Designing a nanobody against a Flavobacterium VCBS repeat-containing protein

The starting design is a nanobody whose three binding loops, CDR1 to CDR3, meet a partly hydrophobic surface of strands and loops on a VCBS repeat-containing protein from Flavobacterium. All structures and binding effects here are computed, so experiments might show something different.

Target, possibly a single domain: MIEKETDLNYSKVVKSFFKDNSDLEVIIKGNIDNLKESYIEVKTKTNSKKYFEEIPAQGTDGFYIADFNGDGKKDFKIVCYYMGSGLASLNVRVIYFFQKDDKKFTKISFDDKIGKNITERDLNADGNFEIITMTLQNHKNHNYWLFNLYNFVNENLVCVNNLMNYPIMVQYLFEENYKVTKKLTMKEMKKYELKRPKEFLIDN

Starting design: EVQLVESGGGLVQAGESLRLSCAASGSTSGIDYMGWYRQPPGKQREGVAAILESGLKVYAESVKGRFAISKANAKNTVYLQMNSLRPEDTAVYYCKVFKDFAEYWGQGTQVTVSS

The two are predicted to dock like this:
Amino acid sequence: MIEKETDLNYSKVVKSFFKDNSDLEVIIKGNIDNLKESYIEVKTKTNSKKYFEEIPAQGTDGFYIADFNGDGKKDFKIVCYYMGSGLASLNVRVIYFFQKDDKKFTKISFDDKIGKNITERDLNADGNFEIITMTLQNHKNHNYWLFNLYNFVNENLVCVNNLMNYPIMVQYLFEENYKVTKKLTMKEMKKYELKRPKEFLIDN
Amino acid sequence: EVQLVESGGGLVQAGESLRLSCAASGSTSGIDYMGWYRQPPGKQREGVAAILESGLKVYAESVKGRFAISKANAKNTVYLQMNSLRPEDTAVYYCKVFKDFAEYWGQGTQVTVSS
Repeated sequence: MIEKETDLNYSKVVKSFFKDNSDLEVIIKGNIDNLKESYIEVKTKTNSKKYFEEIPAQGTDGFYIADFNGDGKKDFKIVCYYMGSGLASLNVRVIYFFQKDDKKFTKISFDDKIGKNITERDLNADGNFEIITMTLQNHKNHNYWLFNLYNFVNENLVCVNNLMNYPIMVQYLFEENYKVTKKLTMKEMKKYELKRPKEFLIDN
Repeated sequence: EVQLVESGGGLVQAGESLRLSCAASGSTSGIDYMGWYRQPPGKQREGVAAILESGLKVYAESVKGRFAISKANAKNTVYLQMNSLRPEDTAVYYCKVFKDFAEYWGQGTQVTVSS
């Protein structure tokens, strides 16, 4: 990955990304002074499109290529990190680009706490990978890591918690909150199901 | 489990520099990131800087340009070089490791910046 720090520019060329062996070029343009001018440009041999992302592309740490949704086409994922406030202050913006016909993409993006640990797994052996999100959730004045499960289905990200008894909540303990609460029931955890990940965007 | 030992804190005058060190030991494979956090007097703990496994560095806006994080990979040691220190940088500084959905914290080291 090539990074330039003047305007937070970032460029990647992926050789032979498409079935016809043509290249993919991805450009991340951050604008610290005006976040509304920040974007990701996806360029191919035949087209170019800019996708809005308000989170600065500064600190991008991941450009991943795989068939994430199991459709036989290469997709890509970008992971951006930024520092917020509080104890769980390192934030992640996860950005998927799912390849469609004609070298076009659907962009899906959302906020998370561990972009690198989002496990694309085929948990139910259906050829479509599950995406696990992790967020911080308060419940009765205690903090929990909250996990939800999703697939990319029908040009959309769909909650599939029922496949594996999600959502799952694991108590987040730190010095002032070391008091272990009673274990949450599945009924209690179900109240925290997120039909969409936090700060979800979809762009066709 | 991961154990963290910080060092390098102290009392300095405004405008001076300090270098903090944090050595990680124990089960250190698979660390997602290491970072520095601080708790000013009477305030909540806040993020200062982090360095990812890849080497990417992330800073809080208030310290960008003055502080520099670095890592000695062979030693699982992260450093925070703090330049142009200000009284508002006075805090207990904590090292953190994030690994396998868990956070591991050091005991903290006091940094006091007098005017």

Numbering is sequential along each chain, with no antibody scheme. CDR1 and CDR2 meet at target Leu90, and CDR2 also covers target Gly59, Asp61 and Tyr81 to Met83. CDR3 reaches target Leu87, Trp145, Phe147 and Tyr172, while framework Arg45 forms a salt bridge with target Glu175.

Each design is compared with the reference, the best so far, which at first is the starting design. Mutated residues always belong to the nanobody, and the partners they touch to the target.

1. Problem: Tyr33 in CDR1 rests on target Leu90, and Glu103 in CDR3 hydrogen-bonds to target Tyr172. What are Tyr33 to Leu and Glu103 to Val likely to do to binding? Solution: Likely diminish it. No reliable pose emerges. Valine cannot make that hydrogen bond, though losing the tyrosine ring may matter too.

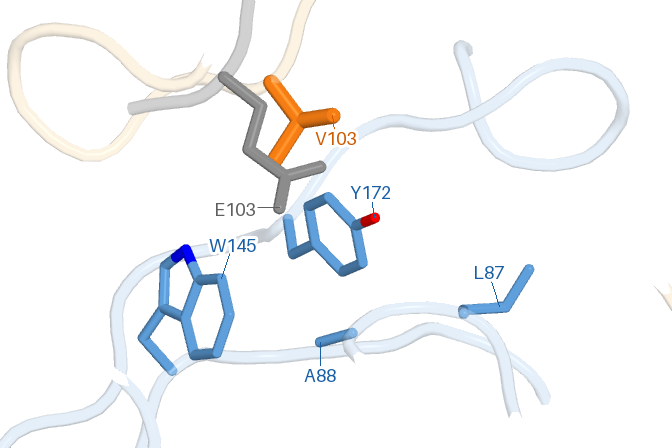
Glu103 to Val near target Trp145 and Tyr172, with the old side chain gray, the new one orange and target residues blue. Only one of the repeated predictions is pictured each time, with dashes for its possible hydrogen bonds; only those that persist from model to model count as bonds in the text.

2. Problem: Tyr33 touches target Leu90, CDR2's Val58 sits against Tyr81 to Met83 and Leu90, and CDR3's Phe101 meets Met134, Trp145 and Phe147. With Tyr33 to Ile, Val58 to Arg and Phe101 to Tyr, is affinity gained or lost? Solution: Much predicted affinity is lost, and the pose is uncertain. A long, charged arginine probably suits that hydrophobic patch poorly.

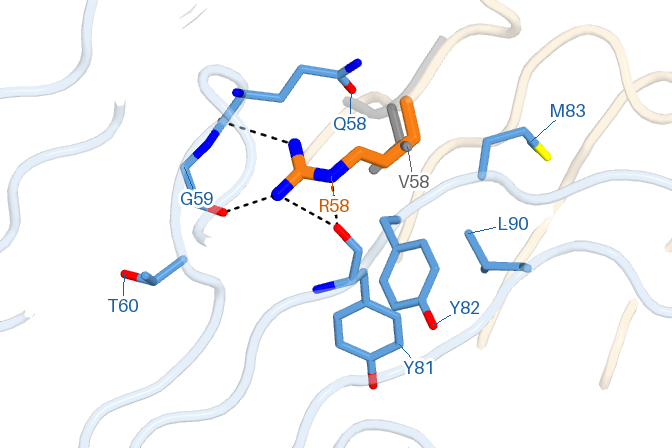
Val58 to Arg beside target Tyr81, Tyr82, Met83 and Leu90.

3. Problem: Asp32 in CDR1 grazes target Lys116, and Leu52 in CDR2 leans on Tyr81. Classify binding after Asp32 to Met and Leu52 to Tyr as increased, decreased or unchanged. Solution: Greatly decreased, in the prediction. No dependable pose is available to explain it, but tyrosine may crowd the space leucine fills.

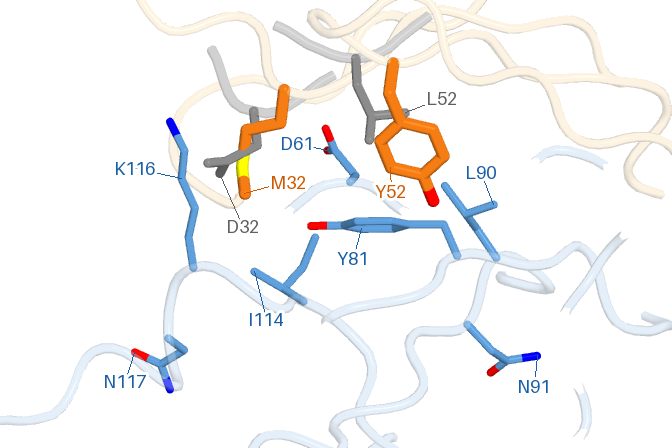
Leu52 to Tyr and Asp32 to Met, with target Tyr81, Leu90 and Lys116.

4. Problem: Tyr33 and Val58 share target Leu90, and Glu103 holds Tyr172. Explain what Tyr33 to Asp, Val58 to Arg and Glu103 to Gly do to binding. Solution: They severely impair predicted binding and leave the placement unclear. Charges around Leu90 and the loss of glutamate's hydrogen bond are plausible costs.

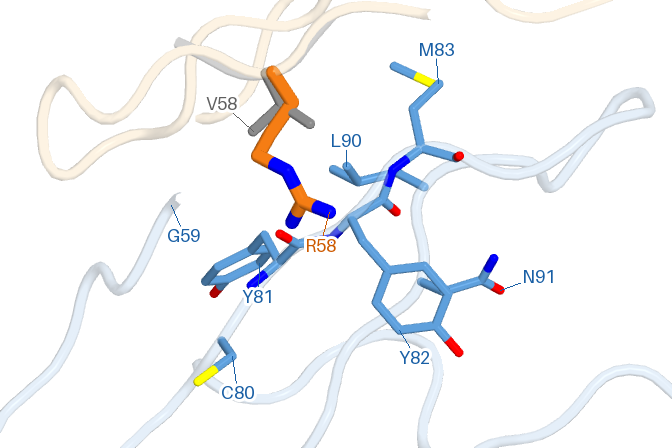
Val58 to Arg, laid onto the reference's pose, near target Tyr81, Met83 and Leu90.

5. Problem: In CDR2, Ala50 touches target Leu90, Leu52 touches Tyr81, and Leu56 covers Gly59, Asp61 and Tyr81. What are Ala50 to Tyr, Leu52 to Arg and Leu56 to Ile likely to do? Solution: Likely diminish binding. Tyr50 adds Met83 and Arg52 adds Leu90, but Ile56 trades Tyr81 for Thr60, and Phe101 leaves Phe147. Extra bulk may disturb the fit.

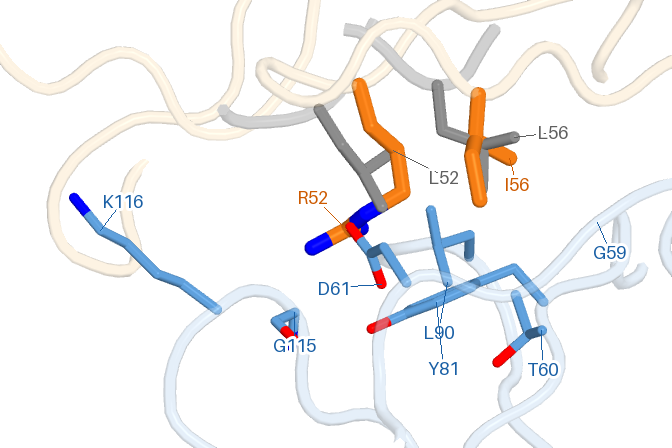
Leu56 to Ile and Leu52 to Arg, with target Thr60, Asp61, Tyr81 and Leu90.

6. Problem: Leu56 lies along the target's Gly59 to Asp61 loop, and Phe101 touches Met134, Trp145 and Phe147. Do Leu56 to Phe and Phe101 to Leu gain or lose affinity? Solution: They gain predicted affinity, giving a new reference. Phe56 covers Gly59, Thr60 and Asp61. Leu101 nestles against Met134 and Trp145, keeping its backbone hydrogen bond, and framework Tyr37 reaches Met83. A flat ring may suit the loop, and leucine the space beside Trp145.

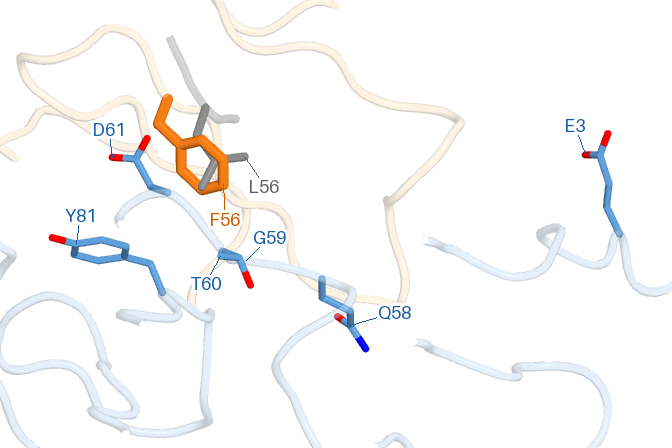
Leu56 to Phe beside target Gly59, Thr60 and Asp61.

7. Problem: Phe56 covers that loop, CDR2's Tyr59 brushes target Met83, and CDR3's Phe98 rests on Trp145. Classify the effect of Phe56 to Tyr, Tyr59 to Thr and Phe98 to Met. Solution: Predicted binding decreases. Tyr56 hydrogen-bonds to the backbone of Gln58 and Gly59, Thr59's backbone bonds to Gln58, and Met98 only skims Met134. The new bonds may not repay the cost of shedding water.

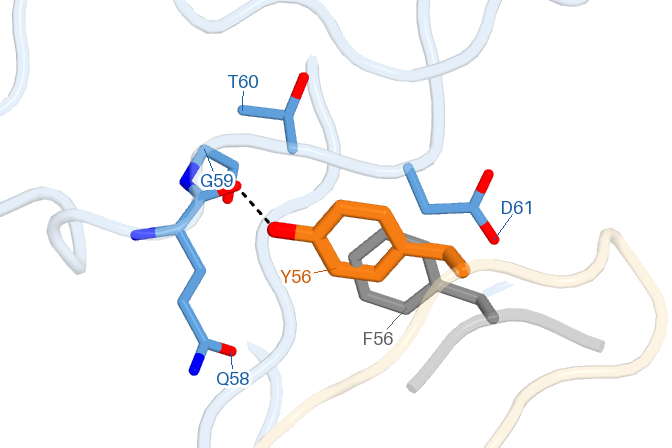
Phe56 to Tyr along target Gln58 to Asp61.

8. Problem: Asp32 has no stable partner, Tyr59 brushes target Met83, and Phe98 touches Trp145. Explain what Asp32 to Asn, Tyr59 to Leu and Phe98 to Ser do. Solution: They enhance predicted binding and are carried forward. The new residues make little contact, and Leu101 leaves Met134, but Tyr33 gains Ile114, Tyr37 gains Leu87, and Ala50 regains Leu90. Removing bulk may let neighbors settle.

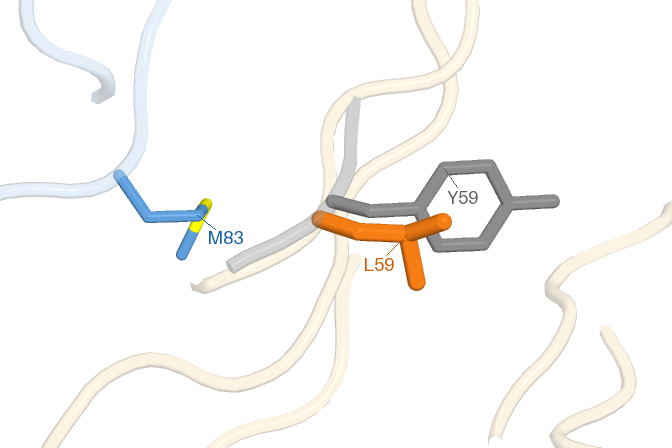
Tyr59 to Leu near target Met83.

9. Problem: Val58 touches target Tyr81 to Met83, CDR3's Asp100 forms a salt bridge with Lys116, and Leu101 meets Trp145, Phe147 and Val170. What are Val58 to Ile, Asp100 to Arg and Leu101 to Phe likely to do? Solution: Likely diminish binding sharply, with no trustworthy pose. Arginine could repel Lys116, and the larger hydrophobic residues may not fit.

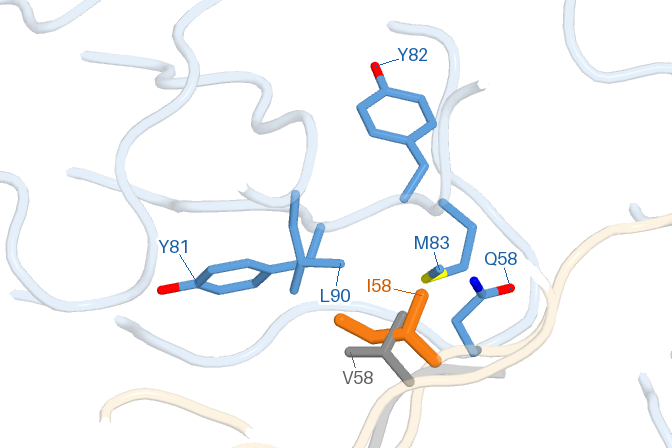
Val58 to Ile against target Tyr81, Tyr82 and Met83.

10. Problem: Leu52 touches target Tyr81, Leu90 and Ile114, Phe56 covers the Asp61 loop and Tyr81, and CDR3's Lys96 hydrogen-bonds to Leu87's backbone. Do Leu52 to Trp, Phe56 to Thr and Lys96 to Ile gain or lose affinity? Solution: They lose a great deal of predicted affinity, and the pose is unresolved. Isoleucine cannot replace lysine's bond, and tryptophan may be too large.

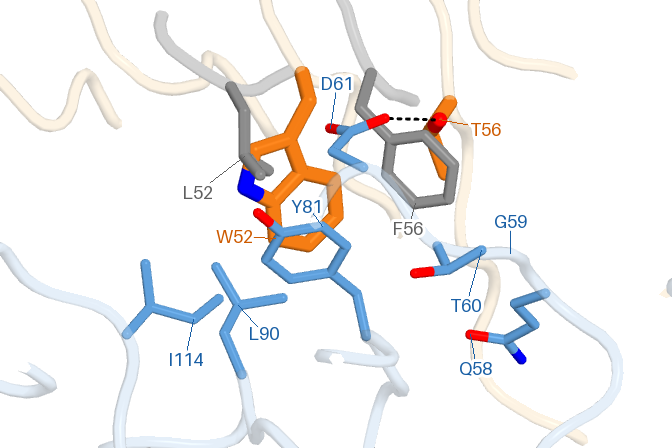
Phe56 to Thr and Leu52 to Trp, with target Asp61, Tyr81 and Leu90.

11. Problem: From the same contacts, classify the effect of Leu52 to Arg, Phe56 to Asn and Lys96 to Trp. Solution: Predicted binding decreases steeply, again without a credible pose. Polar replacements probably sacrifice CDR2's hydrophobic packing, while tryptophan is unlikely to mimic lysine's flexible reach.

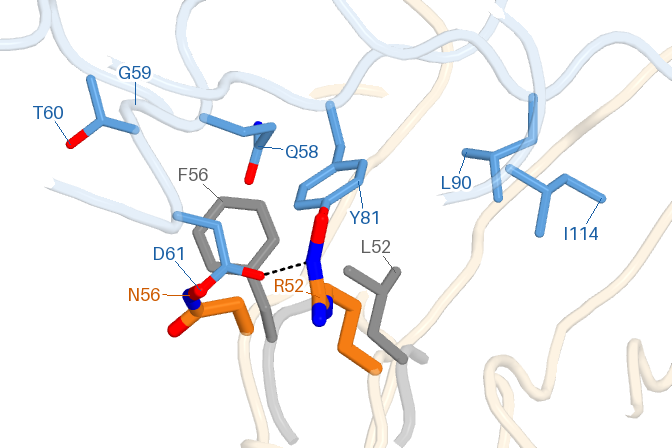
Phe56 to Asn and Leu52 to Arg, with target Asp61, Tyr81 and Ile114.

12. Problem: Phe56 touches target Gln58, Thr60, Asp61 and Tyr81, while Leu101 sits against Trp145, Phe147 and Val170. Explain what restoring the originals, Phe56 to Leu and Leu101 to Phe, does. Solution: It impairs predicted binding. Leu56 trades Thr60 for Gly59, Phe101 gains Met134 but loses Trp145 and Val170, and Asp100 parts from Lys116. This supports design 6's pair without separating their contributions.

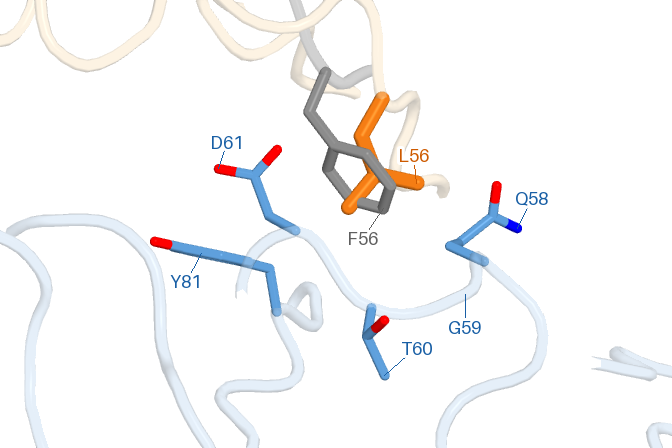
Phe56 to Leu near target Gly59, Thr60 and Tyr81.

13. Problem: Gly30 in CDR1 has no lasting contact, Lys57 in CDR2 grazes target Gln58, and Asp100 pairs with Lys116. What are Gly30 to Asp, Lys57 to Pro and Asp100 to Gly likely to do? Solution: Likely enhance binding, so this becomes the reference. The contacts do not explain it: the salt bridge disappears, Leu52 leaves Leu90, and Phe56 leaves Tyr81. Proline, still grazing Gln58, might stiffen CDR2 usefully.

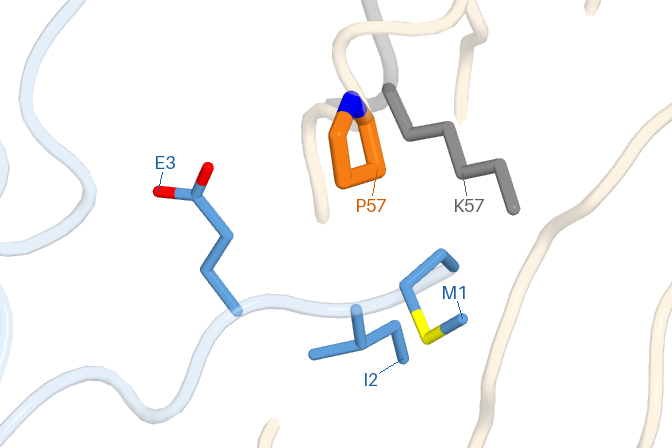
Lys57 to Pro, with target Met1, Ile2 and Glu3.

14. Problem: CDR2's Ser54 hydrogen-bonds to target Asp61, Phe56 covers that loop, and Leu59 skims Gln58 and Met83. Do Ser54 to Arg, Phe56 to Lys and Leu59 to Ala gain or lose affinity? Solution: They lose predicted affinity. Arg54 hardly reaches Asp61, Lys56 holds only Asp61, and framework Ala60 leaves Met83. Neither positive charge forms a salt bridge, so close fit seems more valuable here.

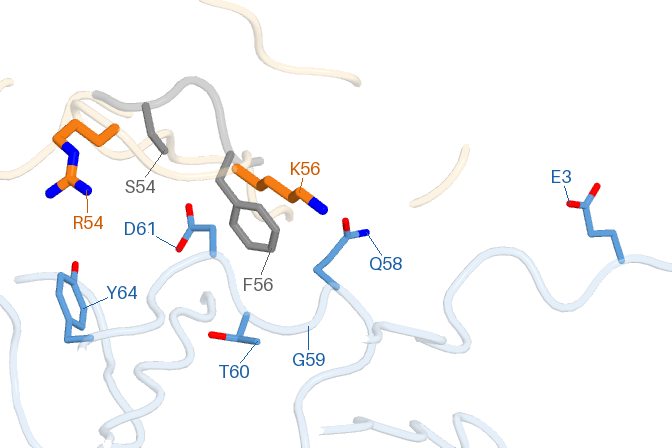
Phe56 to Lys and Ser54 to Arg around target Gln58, Thr60 and Asp61.

15. Problem: Ala50 touches target Leu90, and Leu59 skims Gln58 and Met83. Classify the effect of Ala50 to Val and Leu59 to Met. Solution: Predicted binding decreases. Met59 remains peripheral and Val50 adds Met83. Although Tyr37 gains a hydrogen bond to Ser89, Tyr33 loses Ser89, Ile114 and its hydrogen bond to Leu90's backbone. Valine may nudge Tyr33 aside.

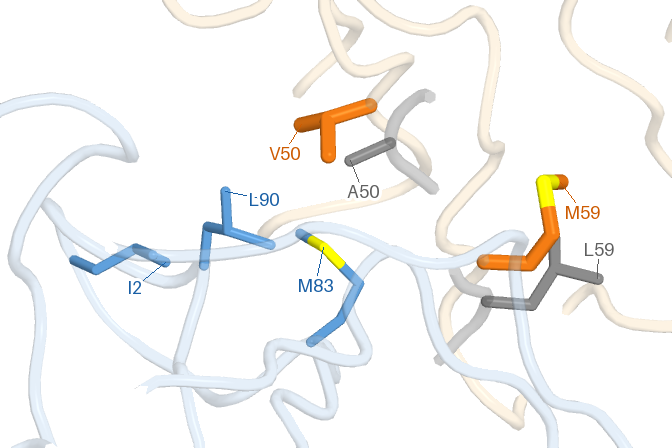
Ala50 to Val and Leu59 to Met, with target Met83 and Leu90.

16. Problem: Val58 and Leu59 lie by target Met83, and Leu101 rests on Trp145 and Phe147. Explain what Val58 to Asp, Leu59 to Pro and Leu101 to Met do. Solution: They strongly impair predicted binding, and no convincing pose appears. Burying aspartate is probably costly, and proline may distort the backbone.

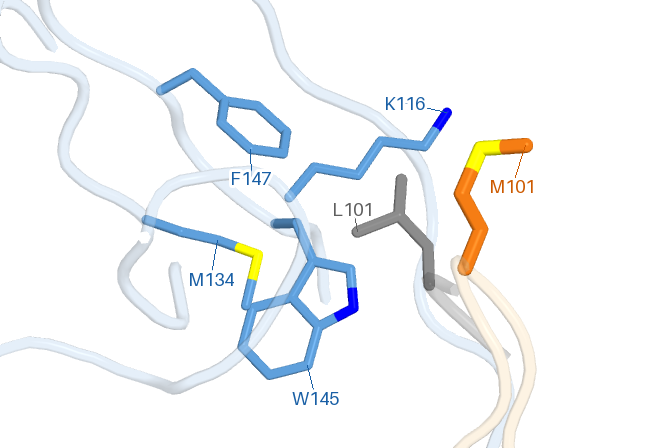
Leu101 to Met, laid onto the reference's pose, near target Met134, Trp145 and Phe147.

17. Problem: Tyr33 touches target Ser89, Leu90 and Ile114, Ala50 touches Leu90, and Leu52 touches Tyr81. What are Tyr33 to Ile, Ala50 to Val and Leu52 to Phe likely to do? Solution: Likely diminish binding greatly. The pose shifts: Val50 and Phe52 gain partners, but Ile33 only grazes Leu90, Tyr37 loses Met83 and Leu87, and Lys96 loses its hydrogen bond. Redistributing bulk around Leu90 apparently unseats the neighbors.

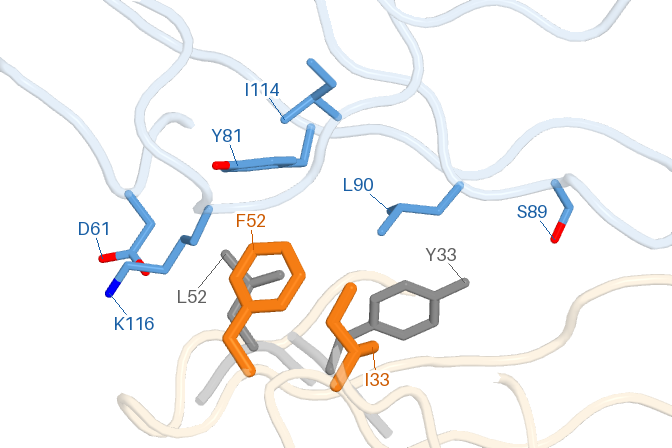
Leu52 to Phe and Tyr33 to Ile, with target Tyr81, Ser89, Leu90 and Ile114.

Design 13, which includes the mutations of designs 6 and 8, is the overall best. It is predicted to bind far better than the start, with moderate confidence in its interface.

Final design: EVQLVESGGGLVQAGESLRLSCAASGSTSDINYMGWYRQPPGKQREGVAAILESGFPVLAESVKGRFAISKANAKNTVYLQMNSLRPEDTAVYYCKVSKGLAEYWGQGTQVTVSS

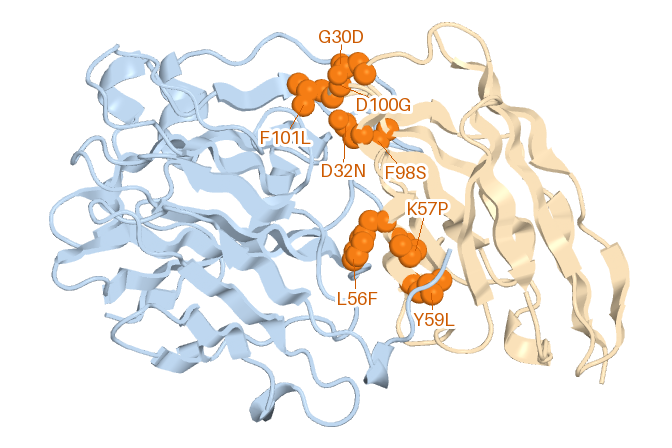
The final complex, with the target pale blue, the nanobody pale orange and the changed side chains as orange spheres.

No mutation was tested alone, so these preferences are inferred. Around target Tyr81 to Met83 and Leu90, the predictions favor a snug nanobody surface: aromatic Tyr33 with its hydrogen bond, small Ala50, and aliphatic Leu52 and Val58, supported by framework Tyr37. Along target Gln58 to Asp61, they favor a nonpolar ring at 56 and a short hydrogen-bonding serine at 54. Leucine at 101 suits target Trp145 and Phe147, while Lys96 and Glu103 supply hydrogen bonds to the target's Leu87 to Ser89 loop and Tyr172. The nanobody's ring at 98 and salt bridge from 100 appear dispensable. The predictions argue against extra bulk at 50, 52 or 58, charges on the hydrophobic patch, and replacing Tyr33, Lys96 or Glu103 with side chains that cannot keep their bonds.